The target is the ribonuclease P protein component from an unclassified Candidatus Aminicenantes bacterium: MAESLAPRERIRKKKDFLVLYKKGYRYKSKYFNLIGLSNALTYSRVGVVASRKVGNAVARNRAKRWMRELFRRNKDLLEYPIDLLLVASAAMKEATWTELVEHYLQAVGRILEKKRVR

The starting design is a 93-residue minibinder: SEFYYRKGKEYTEELLKYVRMAQAHGDLRRYQDEIWFYLYQVQFLATRMKEKGAEILSLINQAIALAKTGDNRYIDEILSLAQEAMKKVKALL

Predicted complex (target, then binder):
Amino acid sequence: MAESLAPRERIRKKKDFLVLYKKGYRYKSKYFNLIGLSNALTYSRVGVVASRKVGNAVARNRAKRWMRELFRRNKDLLEYPIDLLLVASAAMKEATWTELVEHYLQAVGRILEKKRVR
Amino acid sequence: SEFYYRKGKEYTEELLKYVRMAQAHGDLRRYQDEIWFYLYQVQFLATRMKEKGAEILSLINQAIALAKTGDNRYIDEILSLAQEAMKKVKALL
């Protein structure tokens, strides 16, 4: 696969999530919220959140997989290294993949233009 | 910026690859996921080019509208729009 997702490209530490929530630029979309904050790394990272409002464990895992795939398939489009957090909404289960891609790229464009820094 | 021009060329080449496959098979729906994916990626890149990407964006938005029909009668027009978008993005490099 041309766009692999390495473990280091996942946001894992609680403090990194907290910094994103406190300092990141938030963009609300129909299917998810996107939070972005430039980082000091040489690569971008992704975090995903799907609460019980999305559905059962199967639905939440599917939502998480799709959100990571949105990042993975589009990470070459990110002009500078950025931490992105996707938070699924209940509506996400009704989305097609094509709708998710369209909404994701629109949100990313707004996040990149703001270039919120730490 | 040059980043978006280079990526625009790269992803418009991918779009053309799949539209040509759809044309060769006479079947837009067979390749629709790839075609839609690259259409939206080129749309994103053209938007980031701002004023210099306006013509590319117009061509790509027309291609998106035609691709959404799922109608094989539009395959040749989608290809023509993507080819013109490629000419425009090359002119920026």

The binder's first helix lies against target Leu77 and the loop residues Leu78 and Glu79. Its second helix meets target Arg73, Asn74 and Leu77, along with a helical face running from Thr98 to Glu113. All structures and binding effects here are computed, not measured in a laboratory. Each substitution is made in the working design, meaning the best one so far.

What does histidine in place of Phe44 do in the binder's second helix?

Prediction: Computed binding goes down sharply. Phenylalanine rests against target Leu77, Leu105, Val108, Gly109 and Leu112, whereas the histidine design finds no reliable bound arrangement. This greasy patch is probably a poor home for a polar ring.

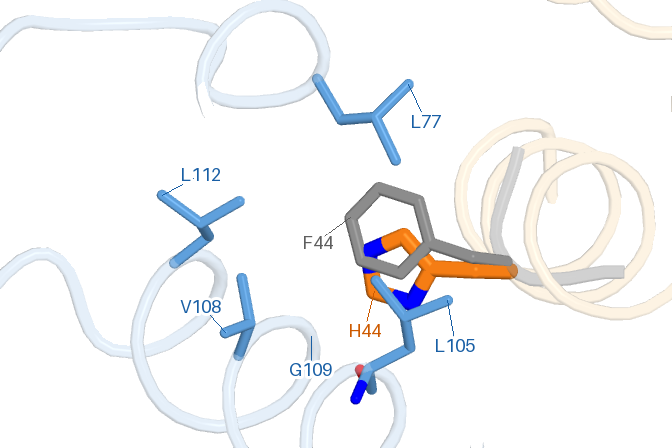
Histidine in place of binder Phe44, overlaid on the earlier pose near target Leu77, Leu105 and Leu112, with the old side chain gray, the new orange and target residues blue. Throughout, dashed lines are the polar contacts of just the one model drawn; only those that persist from model to model count as bonds in the text.

Next door, what about tyrosine in place of binder Leu45?

Prediction: This design comes out far behind. Leucine sits against target Leu77, but with tyrosine the binder cannot be placed with confidence. The larger ring may not fit the space.

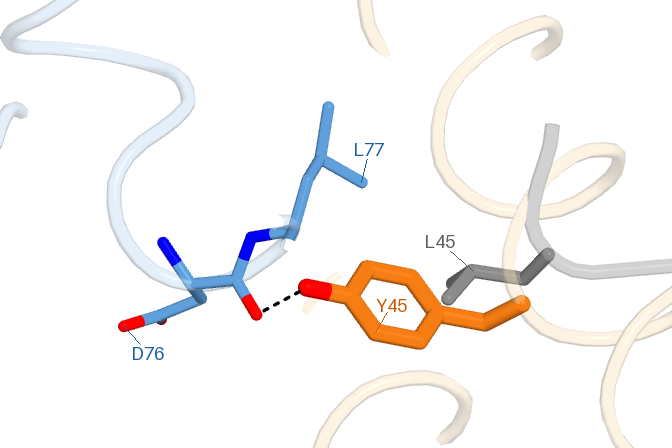
Tyrosine in place of binder Leu45, with target Asp76 and Leu77.

How does arginine in place of Tyr40 fare on the same binder helix?

Prediction: It is computed to be strongly unfavorable. Tyrosine lies against target Thr98 and Glu102 and hydrogen-bonds to the latter. Arginine could in principle pair with that glutamate, yet no convincing complex emerges, suggesting that the ring's packing matters here.

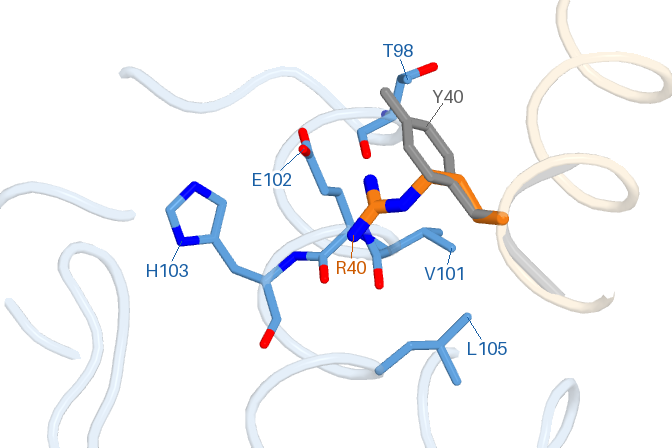
Arginine in place of binder Tyr40, overlaid on the earlier pose near target Thr98 and Glu102.

In the binder's first helix, what follows from arginine in place of Tyr4?

Prediction: The substitution is predicted to destabilize the complex greatly, so the starting sequence remains the working design. Tyrosine both touches and hydrogen-bonds to target Glu79. Arginine makes a salt bridge instead, while binder Ser1 loses its hydrogen bond to Glu79 and binder Phe3 leaves target Leu78. A charge pair apparently cannot make up for a looser fit along this loop.

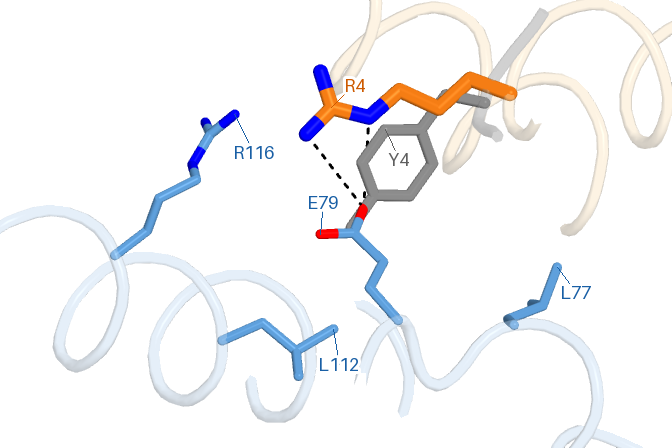
Arginine in place of binder Tyr4, with target Leu77 and Glu79.

What happens with methionine in place of Arg48, late in the binder's second helix?

Prediction: Computed binding goes up, and this becomes the working design. Arginine's hydrogen bond to the backbone of target Gly109 gives way to methionine packing against Gly109 and Glu113. A flexible, nonpolar side chain seems to suit this edge of the hydrophobic patch, even though binder Tyr40 loses its hydrogen bond to target Glu102.

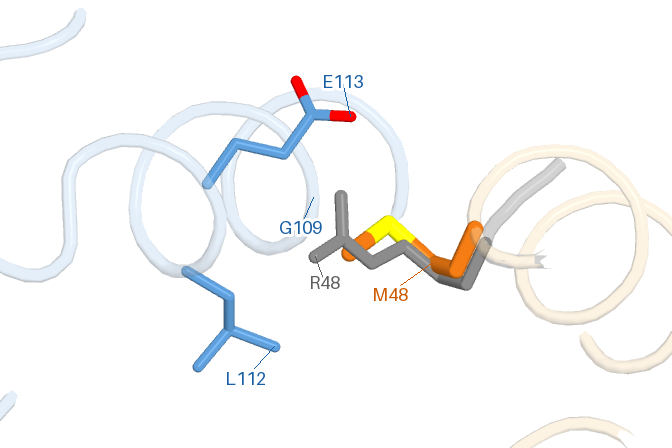
Methionine in place of binder Arg48, with target Gly109, Leu112 and Glu113.

And lysine in place of Tyr11, in the binder's first helix?

Prediction: This design comes out ahead, and Lys11 joins Met48 in the working design. Lysine keeps tyrosine's contact with target Leu77 and adds a salt bridge to target Asp76, against which binder Lys7 now also settles. The likely advantage is that lysine serves both neighbors, offering a hydrocarbon stem to the leucine and a positive tip to the aspartate.

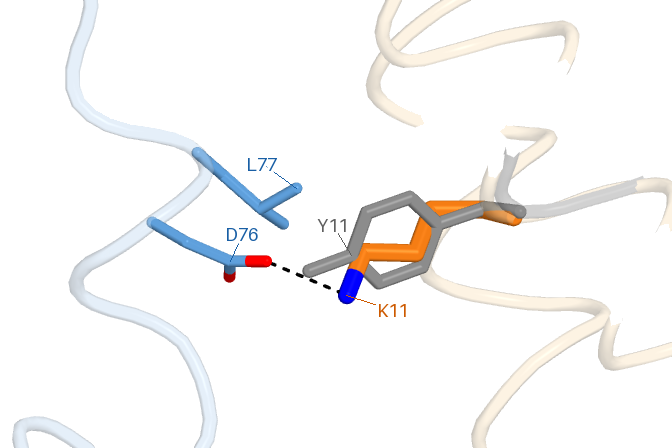
Lysine in place of binder Tyr11, with target Asp76 and Leu77.

What comes of alanine in place of Phe37, in the binder's second helix?

Prediction: Computed binding is about the same, and Phe37 stays. The ring touches target Arg73, Asn74 and Val101, while alanine makes no lasting contact. Binder Tyr40 picks up Val101, which may offset the loss.

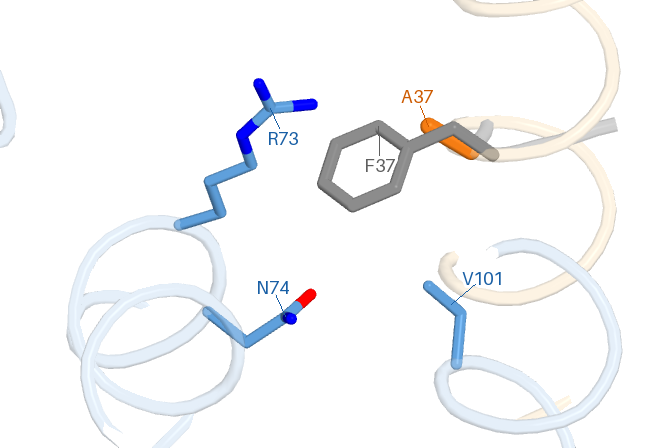
Alanine in place of binder Phe37, with target Arg73, Asn74 and Val101.

At the binder's N-terminus, how does asparagine in place of Ser1 compare?

Prediction: The designs come out level, so serine is kept. Either small polar residue hydrogen-bonds to target Glu79.

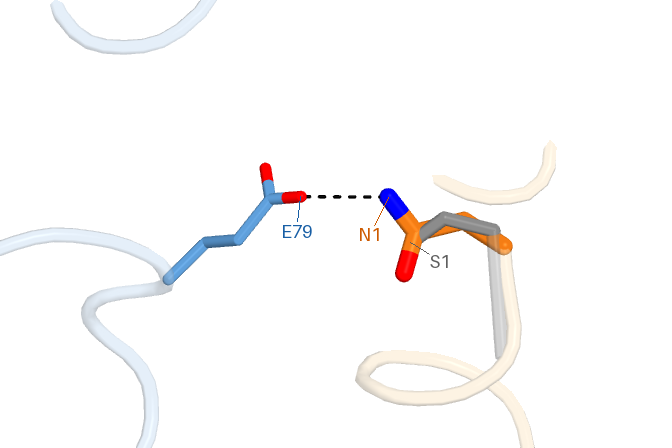
Asparagine in place of binder Ser1, with target Glu79.

What is the effect of asparagine in place of Glu10, in the binder's first helix?

Prediction: It is computed to be roughly neutral and is not carried forward. Glutamate sits near the similarly negative target Asp76. Asparagine removes that pairing without forming a steady contact, and binder Tyr40 regains its hydrogen bond to target Glu102. The repulsion presumably costs little.

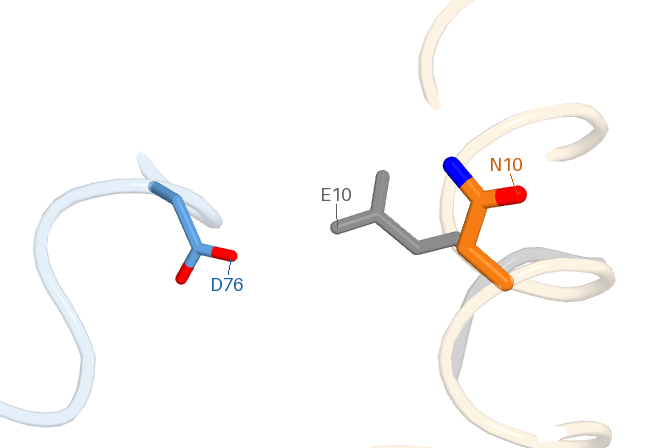
Asparagine in place of binder Glu10, with target Asp76.

Back on the binder's second helix, what about phenylalanine in place of Leu45?

Prediction: Computed binding goes down, and leucine stays. Phenylalanine still reaches target Leu77, but binder Lys11 loses its own contact there, and binder Gln41 loses its hydrogen bond to the backbone of target Arg73. Together with the tyrosine result, this suggests that a ring crowds the position.

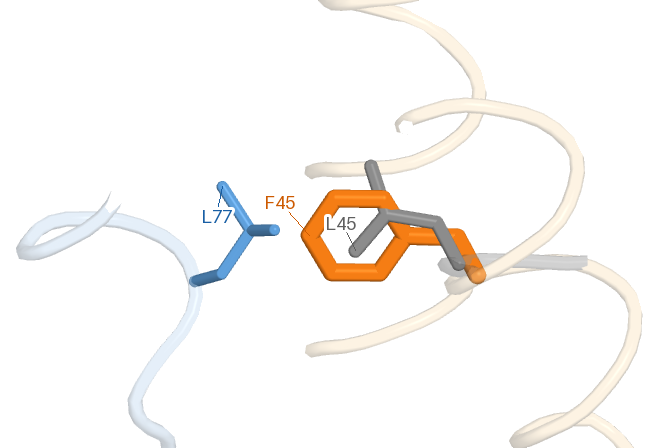
Phenylalanine in place of binder Leu45, with target Leu77.

How does the binder's first helix take histidine in place of Lys7?

Prediction: Computed binding hardly moves, leaving the working design unchanged. Lysine leans on target Asp76 and forms a salt bridge with it. Histidine instead hydrogen-bonds to that residue's backbone and touches target Leu77, apparently an even trade.

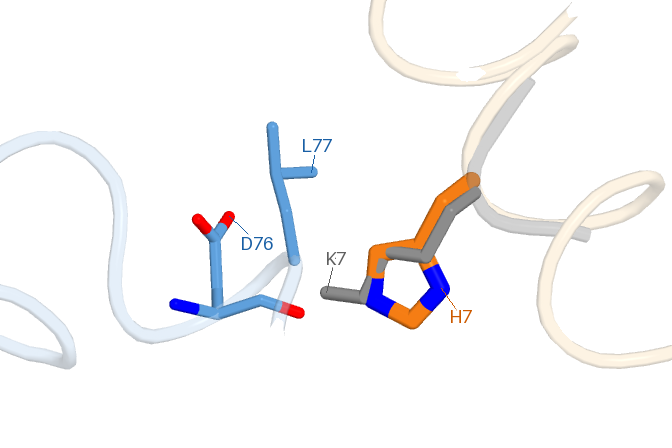
Histidine in place of binder Lys7, with target Asp76 and Leu77.

What does leucine in place of binder Phe44 do?

Prediction: The design comes out about even, and Phe44 is retained. Of the target patch that the ring covers, leucine holds only Leu105. Meanwhile, binder Tyr40 lets go of target Thr98 and hydrogen-bonds to Glu102. Set beside histidine, this suggests that nonpolar character matters more here than a ring does.

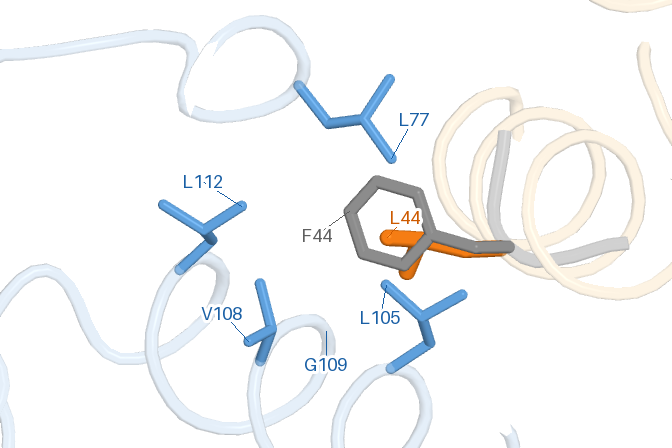
Leucine in place of binder Phe44, with target Leu77, Leu105 and Leu112.

Where does asparagine in place of binder Lys11 leave the design?

Prediction: It falls far behind the working design. The salt bridge to target Asp76 disappears, and asparagine only grazes Leu77. Binder Lys7 also loses its packing against Asp76, and binder Phe37 parts from target Asn74 and Val101. Asparagine probably lacks both the reach and the charge for this spot.

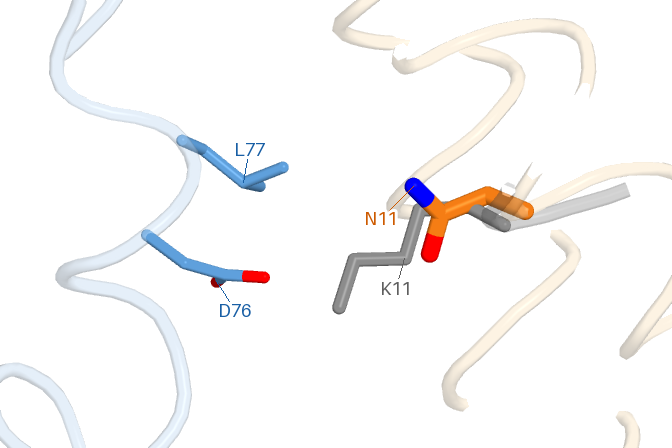
Asparagine in place of binder Lys11, with target Asp76 and Leu77.

One helical turn away, what about asparagine in place of binder Lys7?

Prediction: Computed binding holds steady, and lysine remains. Asparagine gives up the contacts with target Asp76 and rests on Leu77, while binder Tyr40 recovers its hydrogen bond to target Glu102. As with histidine, the salt bridge from this position looks dispensable.

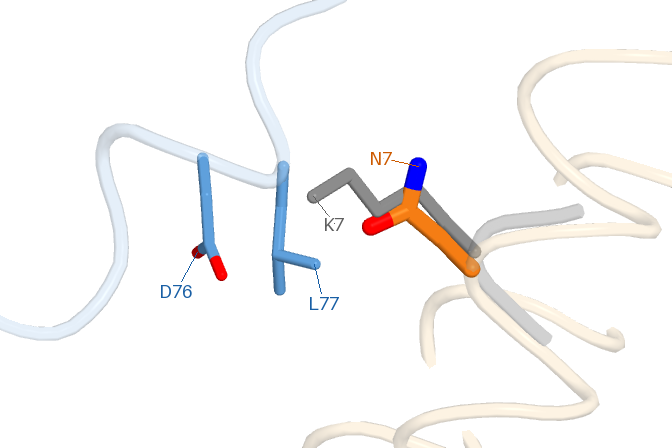
Asparagine in place of binder Lys7, with target Asp76 and Leu77.

How does tryptophan in place of binder Lys11 fare?

Prediction: It is predicted to destabilize the complex severely and is set aside. Tryptophan lies against target Asp76 but keeps neither the salt bridge nor the Leu77 contact. Binder Lys7 loses its salt bridge too, and binder Phe37 leaves target Asn74 and Val101, although the hydrogen bond from binder Tyr40 to target Glu102 returns. Bulk seems no substitute for a slender, positive side chain.

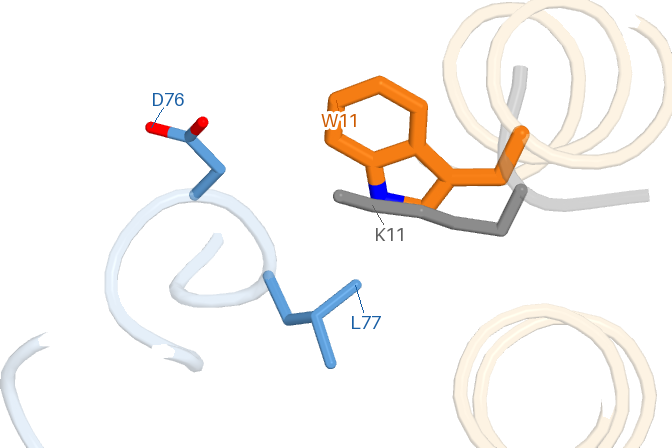
Tryptophan in place of binder Lys11, with target Asp76 and Leu77.

What happens with isoleucine in place of Phe3, early in the binder's first helix?

Prediction: Computed binding is essentially unchanged, so Phe3 stays. Phenylalanine spans target Leu77, Leu78 and Glu79, whereas isoleucine meets only Glu79. Binder Tyr40 again hydrogen-bonds to target Glu102. The ring's wider coverage appears optional.

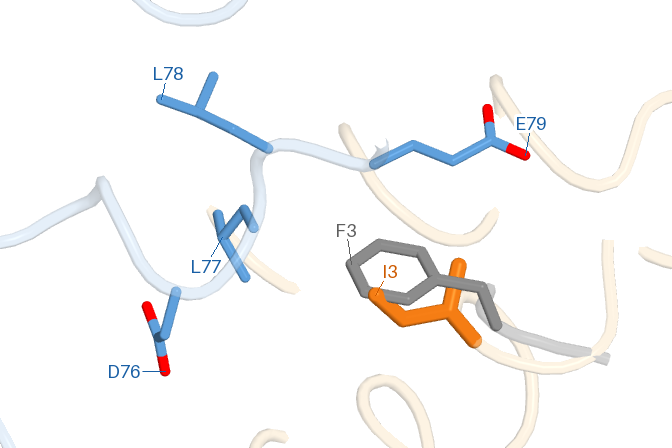
Isoleucine in place of binder Phe3, with target Leu77, Leu78 and Glu79.

The best design overall carries methionine in place of Arg48 and lysine in place of Tyr11, and comes out far ahead of the start in the prediction: SEFYYRKGKEKTEELLKYVRMAQAHGDLRRYQDEIWFYLYQVQFLATMMKEKGAEILSLINQAIALAKTGDNRYIDEILSLAQEAMKKVKALL

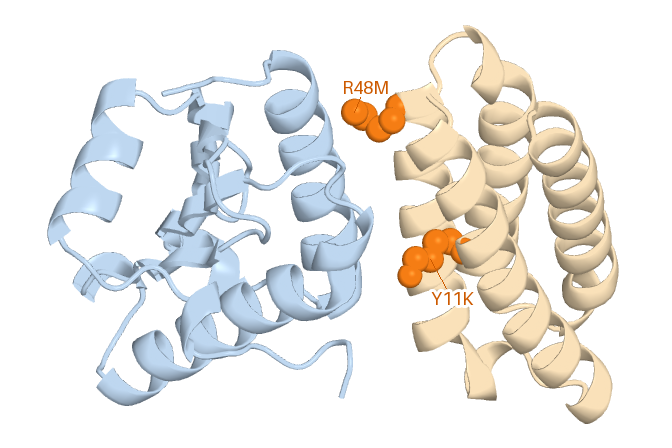
The final complex, with the target pale blue, the binder pale orange, and binder Lys11 and Met48 as orange spheres.

So what does this target want from a binder? On the binder's second helix, the predictions favor well-fitted nonpolar side chains: phenylalanine or leucine at 44 for the patch around target Leu105, leucine at 45 against target Leu77, and methionine at 48 beside target Gly109 and Glu113. Facing the target's acidic residues, they favor side chains that pack as well as offer a polar group: lysine at 11 for Asp76 and neighboring Leu77, tyrosine at 4 for Glu79, and tyrosine at 40 for Glu102 and nearby Thr98.

Binder positions 1, 3, 7, 10 and 37 tolerate the substitutions tried, at least singly. The predictions argue against histidine at 44, aromatic rings at 45, arginine at 4 or 40, and exchanging the lysine at 11 for a short neutral or bulky aromatic side chain.